# Designing a nanobody against rice glutaredoxin-S11

The target is the glutaredoxin domain of monothiol glutaredoxin-S11 from Oryza sativa subsp. japonica. The site spans acidic helices, an exposed strand and a neighbouring aromatic patch.

Target sequence: NKRLEQLVNSHPVFLFMKGTPEQPRCGFSRKVVDVLKQEGVEFGSFDILTDNDVREGMKKFSNWPTFPQLYCKGELLGGCDIVIAMHESGELKDVFKEHNIPL

Starting nanobody: DVQLVESGGGLVQAGGSLRLSCAASGFTFKSYAFYWGRQAPGKGREWVSGIFSKGGYIAYASSVKGRFTISRDNAKNTLYLQMNNLKPEDTALYYCARGYSRRESKGGGARIHWGQGTQVTVSS

Modelled complex:
């Protein structure tokens, strides 16, 4: 859990995904990356396909069973469908502002 | 302490309806997003729907869109899921969860708090 917590907190906005932001390996991960680029936010990422311990550990750590998983200041915002809905509604930008995330 | 207590589950025939409730206590309800998840026998838990703290913004998994409606009553600290046109595939243990807070969080916020769940069984 210490390692997972350090990873989650390694950047104010952090994305656990399949693949990388440059080469997403699933459509859900790609969609979240696209949303973050449209919001103009810098983010860290971890490719869970490269480390099964992180992949399975994050499901337990977060109590959330799927990827992608987007975190802001250590709090899980949600996966693909939630993040898209937050973007389309303006909620995501508001959350970033309230957590003092540079945009 | 944080408590989430689901109710309203039961046995229903395909095509029927149920309304689930999630009573919340131990925290400032209106500051949080909330989710519904479900776990069918022999399967992992999946996300069903979410409702956000501001303005009641709402999202659904594609498998339930148009059939399920999430809502919240901040005055009663209660989250709801109206489930219509139920199918045998909807059979699962349904959980509510407290999601992220709009207020700045100090420590310990990476974990979603789930309730105990309420069983929904849809007979064909």
């Amino acid at each position: 859990n210490k390692r997972l917590e350090q990873l989650v907190n390694s950047h104010p906005v952090f994305l656990f995904m399949k693949g990388t932001p440059e080469q997403p390996r699933c459509g859900f991960s790609r969609k979240v990356v696209d949303v973050l680029k449209q919001e103009g936010v810098e983010f860290g990422s971890f490719d869970i396909l490269t480390d099964n311990d992180v992949r399975e550990g994050m499901k337990k750590f977060s109590n959330w069973p799927t990827f992608p998983q987007l975190y802001c200041k250590g709090e899980l915002l949600g996966g693909c469908d939630i993040v898209i809905a937050m973007h389309e509604s303006g909620e995501l930008k508001d959350v970033f502002k309230e957590h003092n995330i540079p945009l | 302490d944080v408590q989430l207590v689901e109710s309203g589950g039961g046995l229903v025939q395909a095509g029927g309806s149920l309304r689930l409730s999630c009573a919340a206590s131990g925290f400032t309800f209106k500051s949080y997003a909330f989710y519904w998840g479900r776990q069918a026998p022999g399967k992992g838990r999946e996300w069903v729907s979410g409702i956000f703290s501001k303005g009641g913004y709402i999202a659904y998994a594609s498998s339930v869109k148009g059939r399920f409606t999430i809502s919240r009553d901040n005055a009663k600290n209660t989250l709801y899921l109206q489930m219509n046109n139920l199918k045998p595939e909807d059979t699962a243990l349904y959980y509510c969860a407290r999601g992220y807070s709009r207020r700045e969080s100090k420590g310990g916020g990476a974990r979603i708090h789930w309730g105990q769940g309420t069983q929904v069984t849809v007979s064909s």

All structures and outcomes here are computed, and none has been checked by experiment. Numbering runs sequentially along each chain, without an antibody scheme. Residues belong to the binder unless marked as the target's.

## CDR2 and CDR3 at the acidic helices

Problem: Where does S31→N + S53→P + R102→F + G109→S stand relative to the starting design?

Solution: Level in predicted binding, so the start remains the running best. In CDR3, F102 trades salt bridges with target E91 and E98 for packing against target D94, V95 and E98. In CDR2, P53 gives up a hydrogen bond to target E91. Positions 31 and 109 make little or no contact.

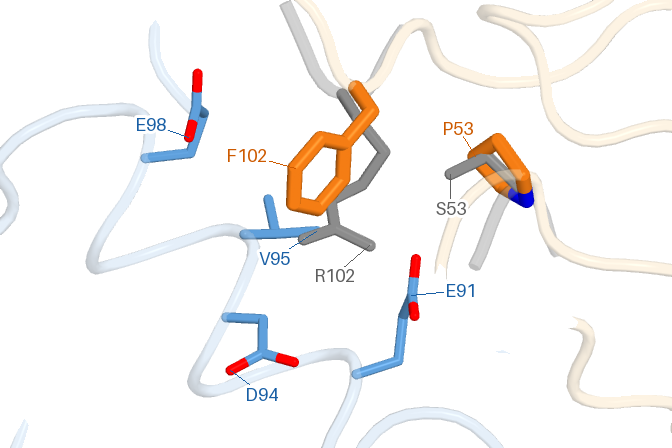
R102→F and S53→P beside target E91, D94, V95 and E98, with old side chains gray, new ones orange and target residues blue. In every panel, a dashed line is a polar contact in that particular model; the discussion ignores those that don't recur across predictions.

Problem: Would S53→P + R103→K be worth keeping?

Solution: Yes, predicted binding improves, and both edits carry forward. The contacts do not readily explain it: P53 loses the hydrogen bond to target E91, and position 103 still only grazes target H99. Proline may steady CDR2, though its effect is not isolated.

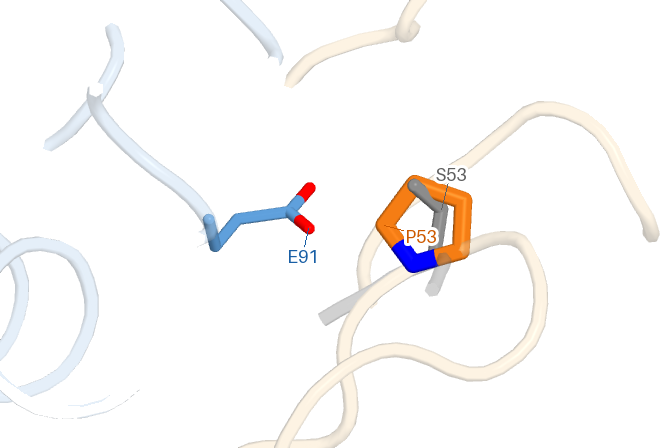
S53→P beside target E91.

## CDR3 along the strand and aromatic patch

Problem: What does G108→P + G109→S + A110→P + I112→M do to affinity?

Solution: Nothing discernible in the prediction, so the running best stays. P110 rests against target F61 and Y71, but position 109 loses its backbone hydrogen bond to target L76, and position 112 loses contact with target W64. Gains and losses may cancel.

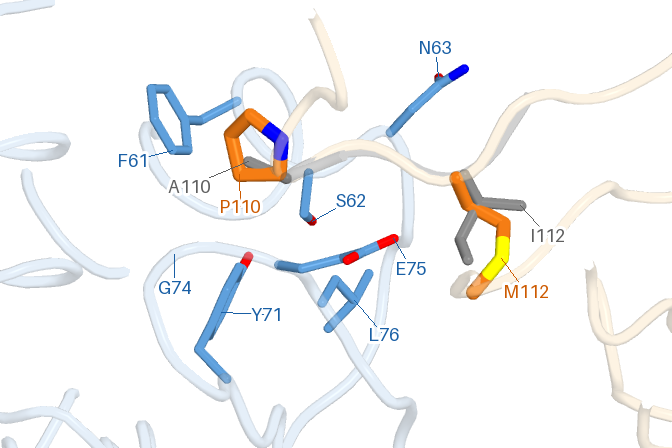
A110→P and I112→M with target F61, S62, N63, Y71 and L76.

Problem: What would you anticipate from A59→M + R102→Y + S105→Y + A110→Y?

Solution: A decline in predicted binding. M59 reaches target D81 and A85, and Y110 lies against target F61 and Y71. However, position 102 loses its salt bridges, and positions 101 and 105 lose hydrogen bonds to target E75. The added bulk apparently fails to repay those polar contacts.

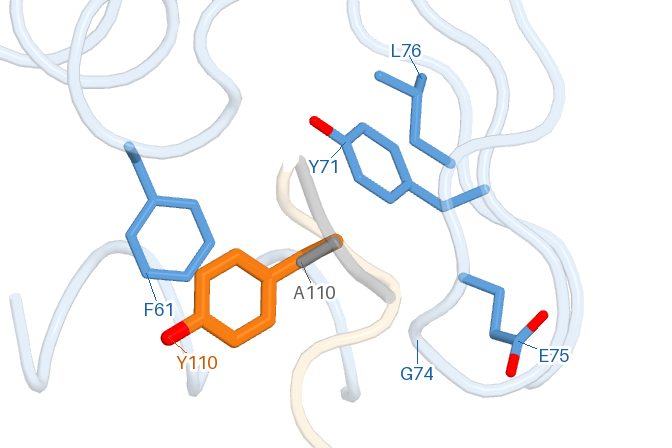
A110→Y with target F61, Y71 and G74.

Problem: After F52→R + Y57→N + A110→W, does the binder attach better?

Solution: No, it is predicted to attach less well. R52 gains a salt bridge to target E91 but abandons the nonpolar target residues A85 and M86, while N57 lets go of target S89. These losses may outweigh the wider reach of W110 across target E5, F61 and Y71.

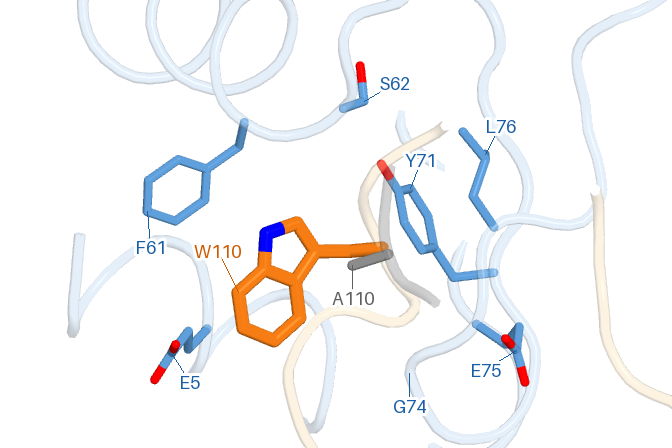
A110→W with target E5, F61, Y71 and G74.

Problem: How does G109→S + I112→M look for binding?

Solution: Mildly promising: predicted binding improves slightly, and both edits are kept. S109 retains the backbone hydrogen bond to target L76. M112 retains those to target S62 and N63 and still sits against target W64 and L76. With these contacts unchanged, a subtly better fit is one possible reason.

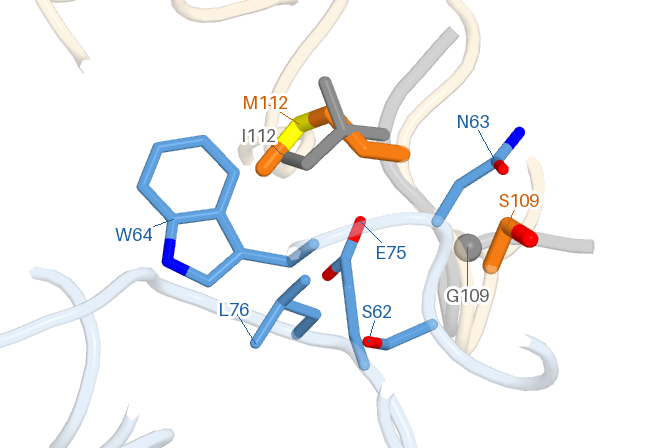
I112→M and G109→S with target S62, N63, W64 and L76.

Problem: Where does S101→E + R102→K + G108→N stand relative to the running best?

Solution: Behind it in predicted binding. E101 puts a negative charge beside target E75, where serine offers a hydrogen bond, so repulsion is plausible. K102 keeps the salt bridge to target E91 but loses the one to target E98. N108 does add a hydrogen bond to target E75.

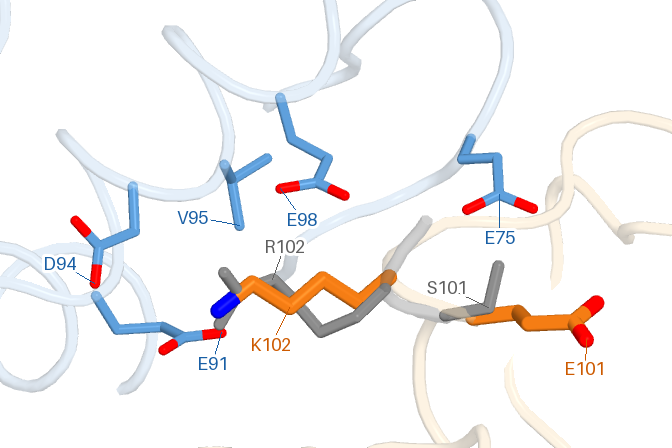
R102→K and S101→E with target E75, E91 and E98.

Problem: Would K54→R + G108→N + A110→I + R111→M be worth adopting?

Solution: No, modelled binding declines. R54 pairs with target D94, and I110 nestles among target V8, M58, F61 and Y71, both seemingly helpful. N108 makes little contact. M111 loses arginine's hydrogen bond to target N63, a possible cost that this variant cannot isolate.

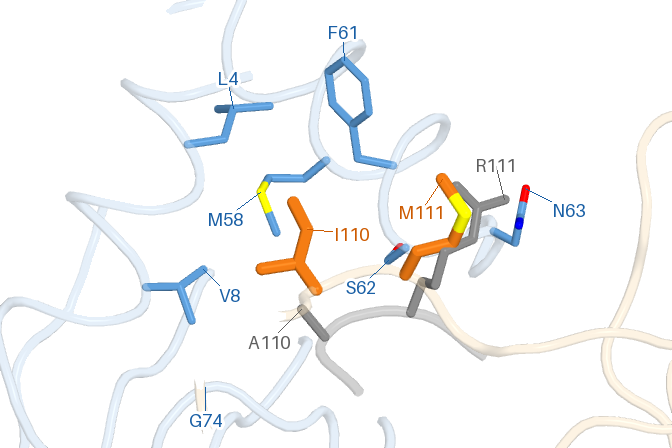
A110→I and R111→M with target V8, M58, F61 and N63.

## The loops around target E75 and E91

Problem: How does Y100→W + R102→F affect affinity?

Solution: Predicted affinity decreases. W100 still covers target L77, M86 and V95 but lacks tyrosine's hydrogen bond to target E91, and F102 forms no salt bridges. Since R102→F is tolerated in the first variant, suspicion falls mainly on the tryptophan.

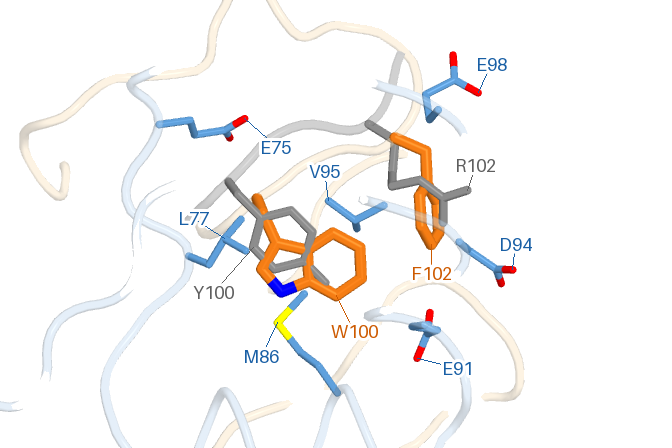
Y100→W and R102→F with target L77, M86, E91 and V95.

Problem: What would you expect from P53→K + Y100→I?

Solution: A large predicted decline, with no reliable placement of the binder. P53 only brushes target E91, whereas Y100 hydrogen-bonds to it and covers target L77, M86 and V95. Isoleucine is shorter and has no hydroxyl, so it probably removes an anchor, although K53 may contribute.

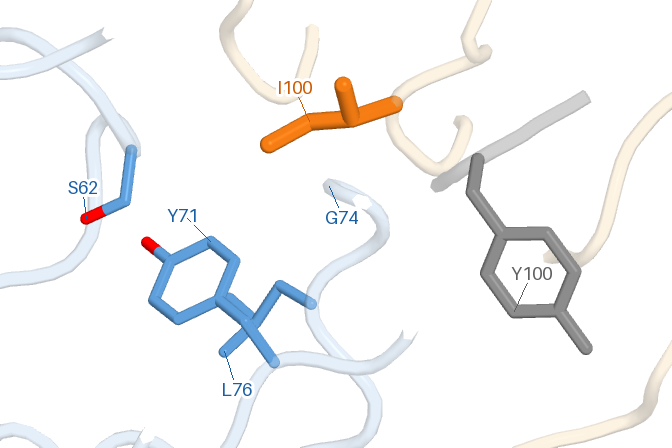
Y100→I with target S62, Y71, G74 and L76, the old binder superimposed on the variant.

Problem: Does the binder attach better after G55→S + E104→K + G108→P + A110→P?

Solution: Yes, slightly better in the prediction, and all four edits carry forward. K104 hydrogen-bonds to the backbone of target E98, P108 settles against target G74 and E75, and P110 preserves alanine's contacts with target F61 and Y71. S55 only skims the surface. The prolines may help hold CDR3 in its bound shape.

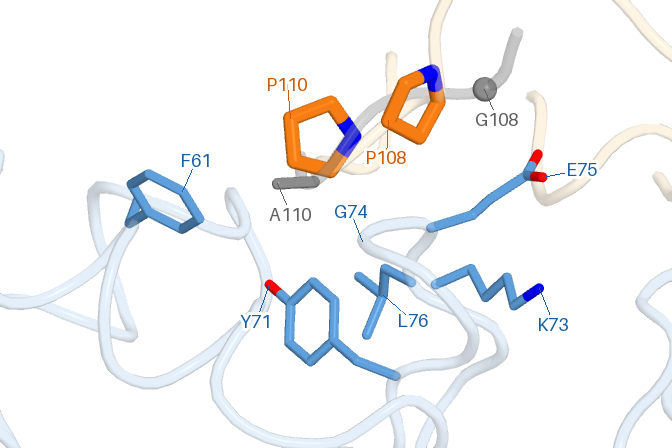
A110→P and G108→P with target F61, Y71, G74 and E75.

Problem: How does P53→K + R102→Y look?

Solution: Poor; computed binding deteriorates. K53 gains a backbone hydrogen bond to target E91, but Y102 exchanges its salt bridges for packing. Nearby, Y100 loses contact with target E75 and L77, and S101 loses its backbone bond to target E75, suggesting that this stretch of CDR3 sits less well.

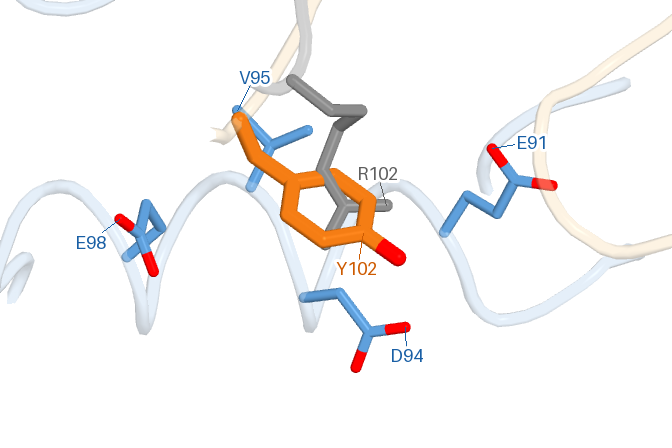
R102→Y with target E91, D94, V95 and E98.

Problem: Where does F52→L + Y57→R + K104→D stand against the running best?

Solution: Ahead in predicted binding, making it the new running best. L52 stays on target A85 and M86, while R57 keeps tyrosine's contacts and adds a salt bridge to target E88. D104 has no lasting contact. The new charge pair is a plausible reason, though the edits are not separated.

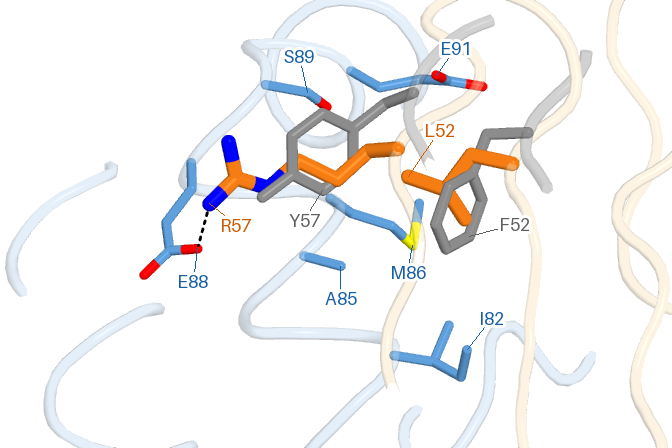
F52→L and Y57→R with target A85, M86, E88 and S89.

Problem: Is S31→N + R102→L worth keeping?

Solution: Probably not; predicted binding seems to decline. Position 31 remains off the interface. L102 touches target V95 but cannot pair with target E91 and E98 as arginine does, which is the likelier cost.

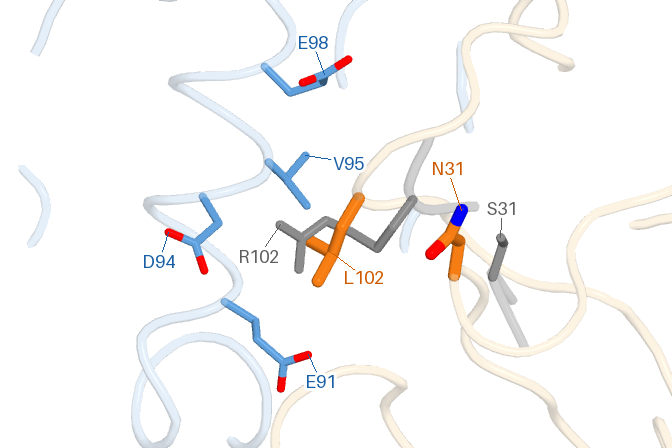
R102→L and S31→N, with target E91, V95 and E98.

Problem: What is the effect of S31→N + L52→F + R102→Y on affinity?

Solution: None discernible in the prediction, so the running best stays. N31 makes no steady contact, and F52 still meets target M86 and E91. Y102 hydrogen-bonds to target E91 and lies against target V95 and E98, which may compensate here for the lost salt bridges.

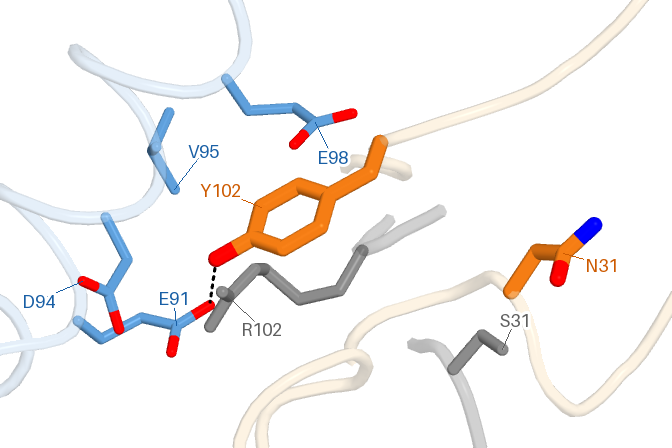
R102→Y and S31→N, with target E91, V95 and E98.

## The flanks and centre of the interface

Problem: What would you anticipate from R57→Y + I58→T + R102→F + M112→L?

Solution: Essentially no predicted change, and the edits are not kept. Y57 replaces the salt bridge to target E88 with a hydrogen bond, F102 substitutes packing for charge pairing, and L112 still contacts target W64 and L76. T58 stays off the target. These look like roughly even exchanges.

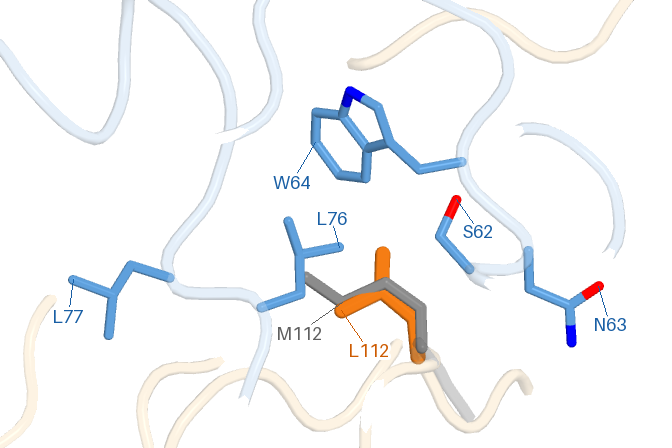
M112→L with target S62, N63, W64 and L76.

Problem: After G50→L + L52→R + A59→F, does the binder attach better?

Solution: No, it is predicted to attach far less well, and it shifts on the target. R52 leaves target A85 and M86 for salt bridges with target E91 and E98. F59 takes over that nonpolar surface, L50 only grazes target I82, and framework W47 loses target W64. The new charge pairs apparently cannot offset the displacement.

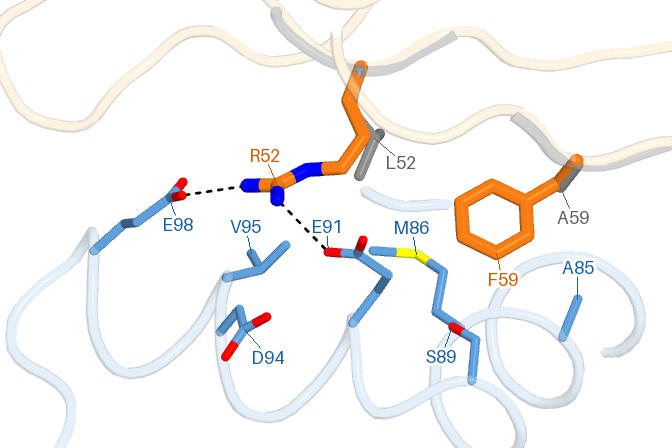
L52→R and A59→F with target A85, M86, E91 and E98, the old binder superimposed on the variant.

Problem: How does Y35→I + M112→T look for binding?

Solution: Poor; modelled binding weakens. In CDR1, I35 loses tyrosine's hydrogen bond to the backbone of target L77 and its contact with target I82. T112 keeps the backbone bonds but no longer covers target W64 and L76. Both side chains may be too short.

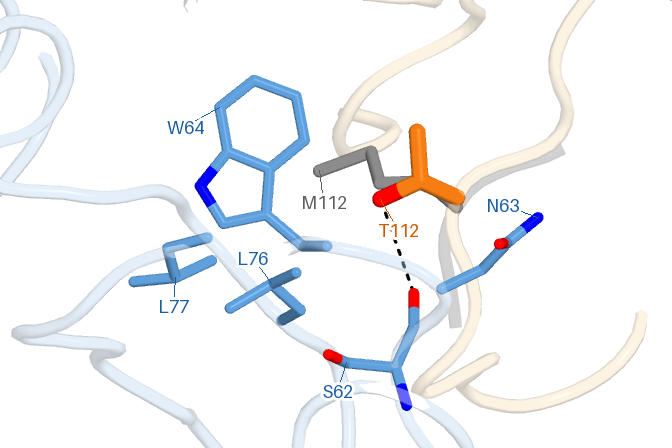
M112→T with target S62, N63, W64 and L76.

Problem: Where does L52→K + K54→R + Y100→V + R111→D stand relative to the running best?

Solution: Far behind in predicted binding, with no dependable bound arrangement to inspect. The variant removes the Y100 ring from target L77, M86 and V95, puts a charge where L52 meets target A85 and M86, and reverses the charge beside target S62 and N63. Any of these could contribute.

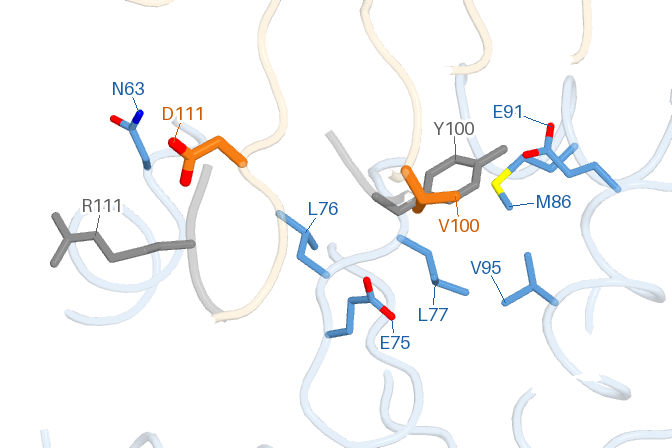
Y100→V and R111→D with target N63, L77, M86, E91 and V95.

## The whole interface

The overall best design carries F52→L + S53→P + G55→S + Y57→R + R103→K + E104→D + G108→P + G109→S + A110→P + I112→M. It is predicted to bind far better than the start, with moderate confidence in the modelled interface.

Final sequence: DVQLVESGGGLVQAGGSLRLSCAASGFTFKSYAFYWGRQAPGKGREWVSGILPKSGRIAYASSVKGRFTISRDNAKNTLYLQMNNLKPEDTALYYCARGYSRKDSKGPSPRMHWGQGTQVTVSS

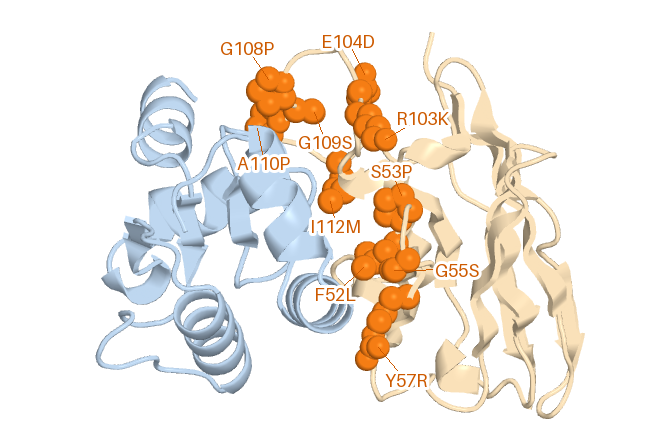
The final complex, with the target pale blue, the binder pale orange and side chains that differ from the start as orange spheres.

At the centre, the predictions favor tyrosine at binder position 100, its ring on target L77, M86 and V95 and its hydroxyl toward target E91. Beside it, they favor leucine or phenylalanine at 52, against target M86. Arginines at 57 and 102 suit the acidic rim of target E88, E91 and E98, although aromatic replacements hold level in some combinations.

Along the strand and aromatic patch, the favored binder has a compact P108, S109 and P110 stretch that bonds through its backbone to target L76 and Y71. Position 112 suits methionine, leucine or isoleucine against target W64 and L76, while Y35 and W47 cover target W64 and I82.

The predictions argue against replacing Y100, placing a positive charge at 52 or 53, putting an acid at 101, adding a bulky side chain at 110, replacing R111, or shortening 35 and 112 together. Each warning is inferred from variants with several edits. Overall, they favor preserving the nonpolar centre and the backbone hydrogen bonds, then matching charges at the rim.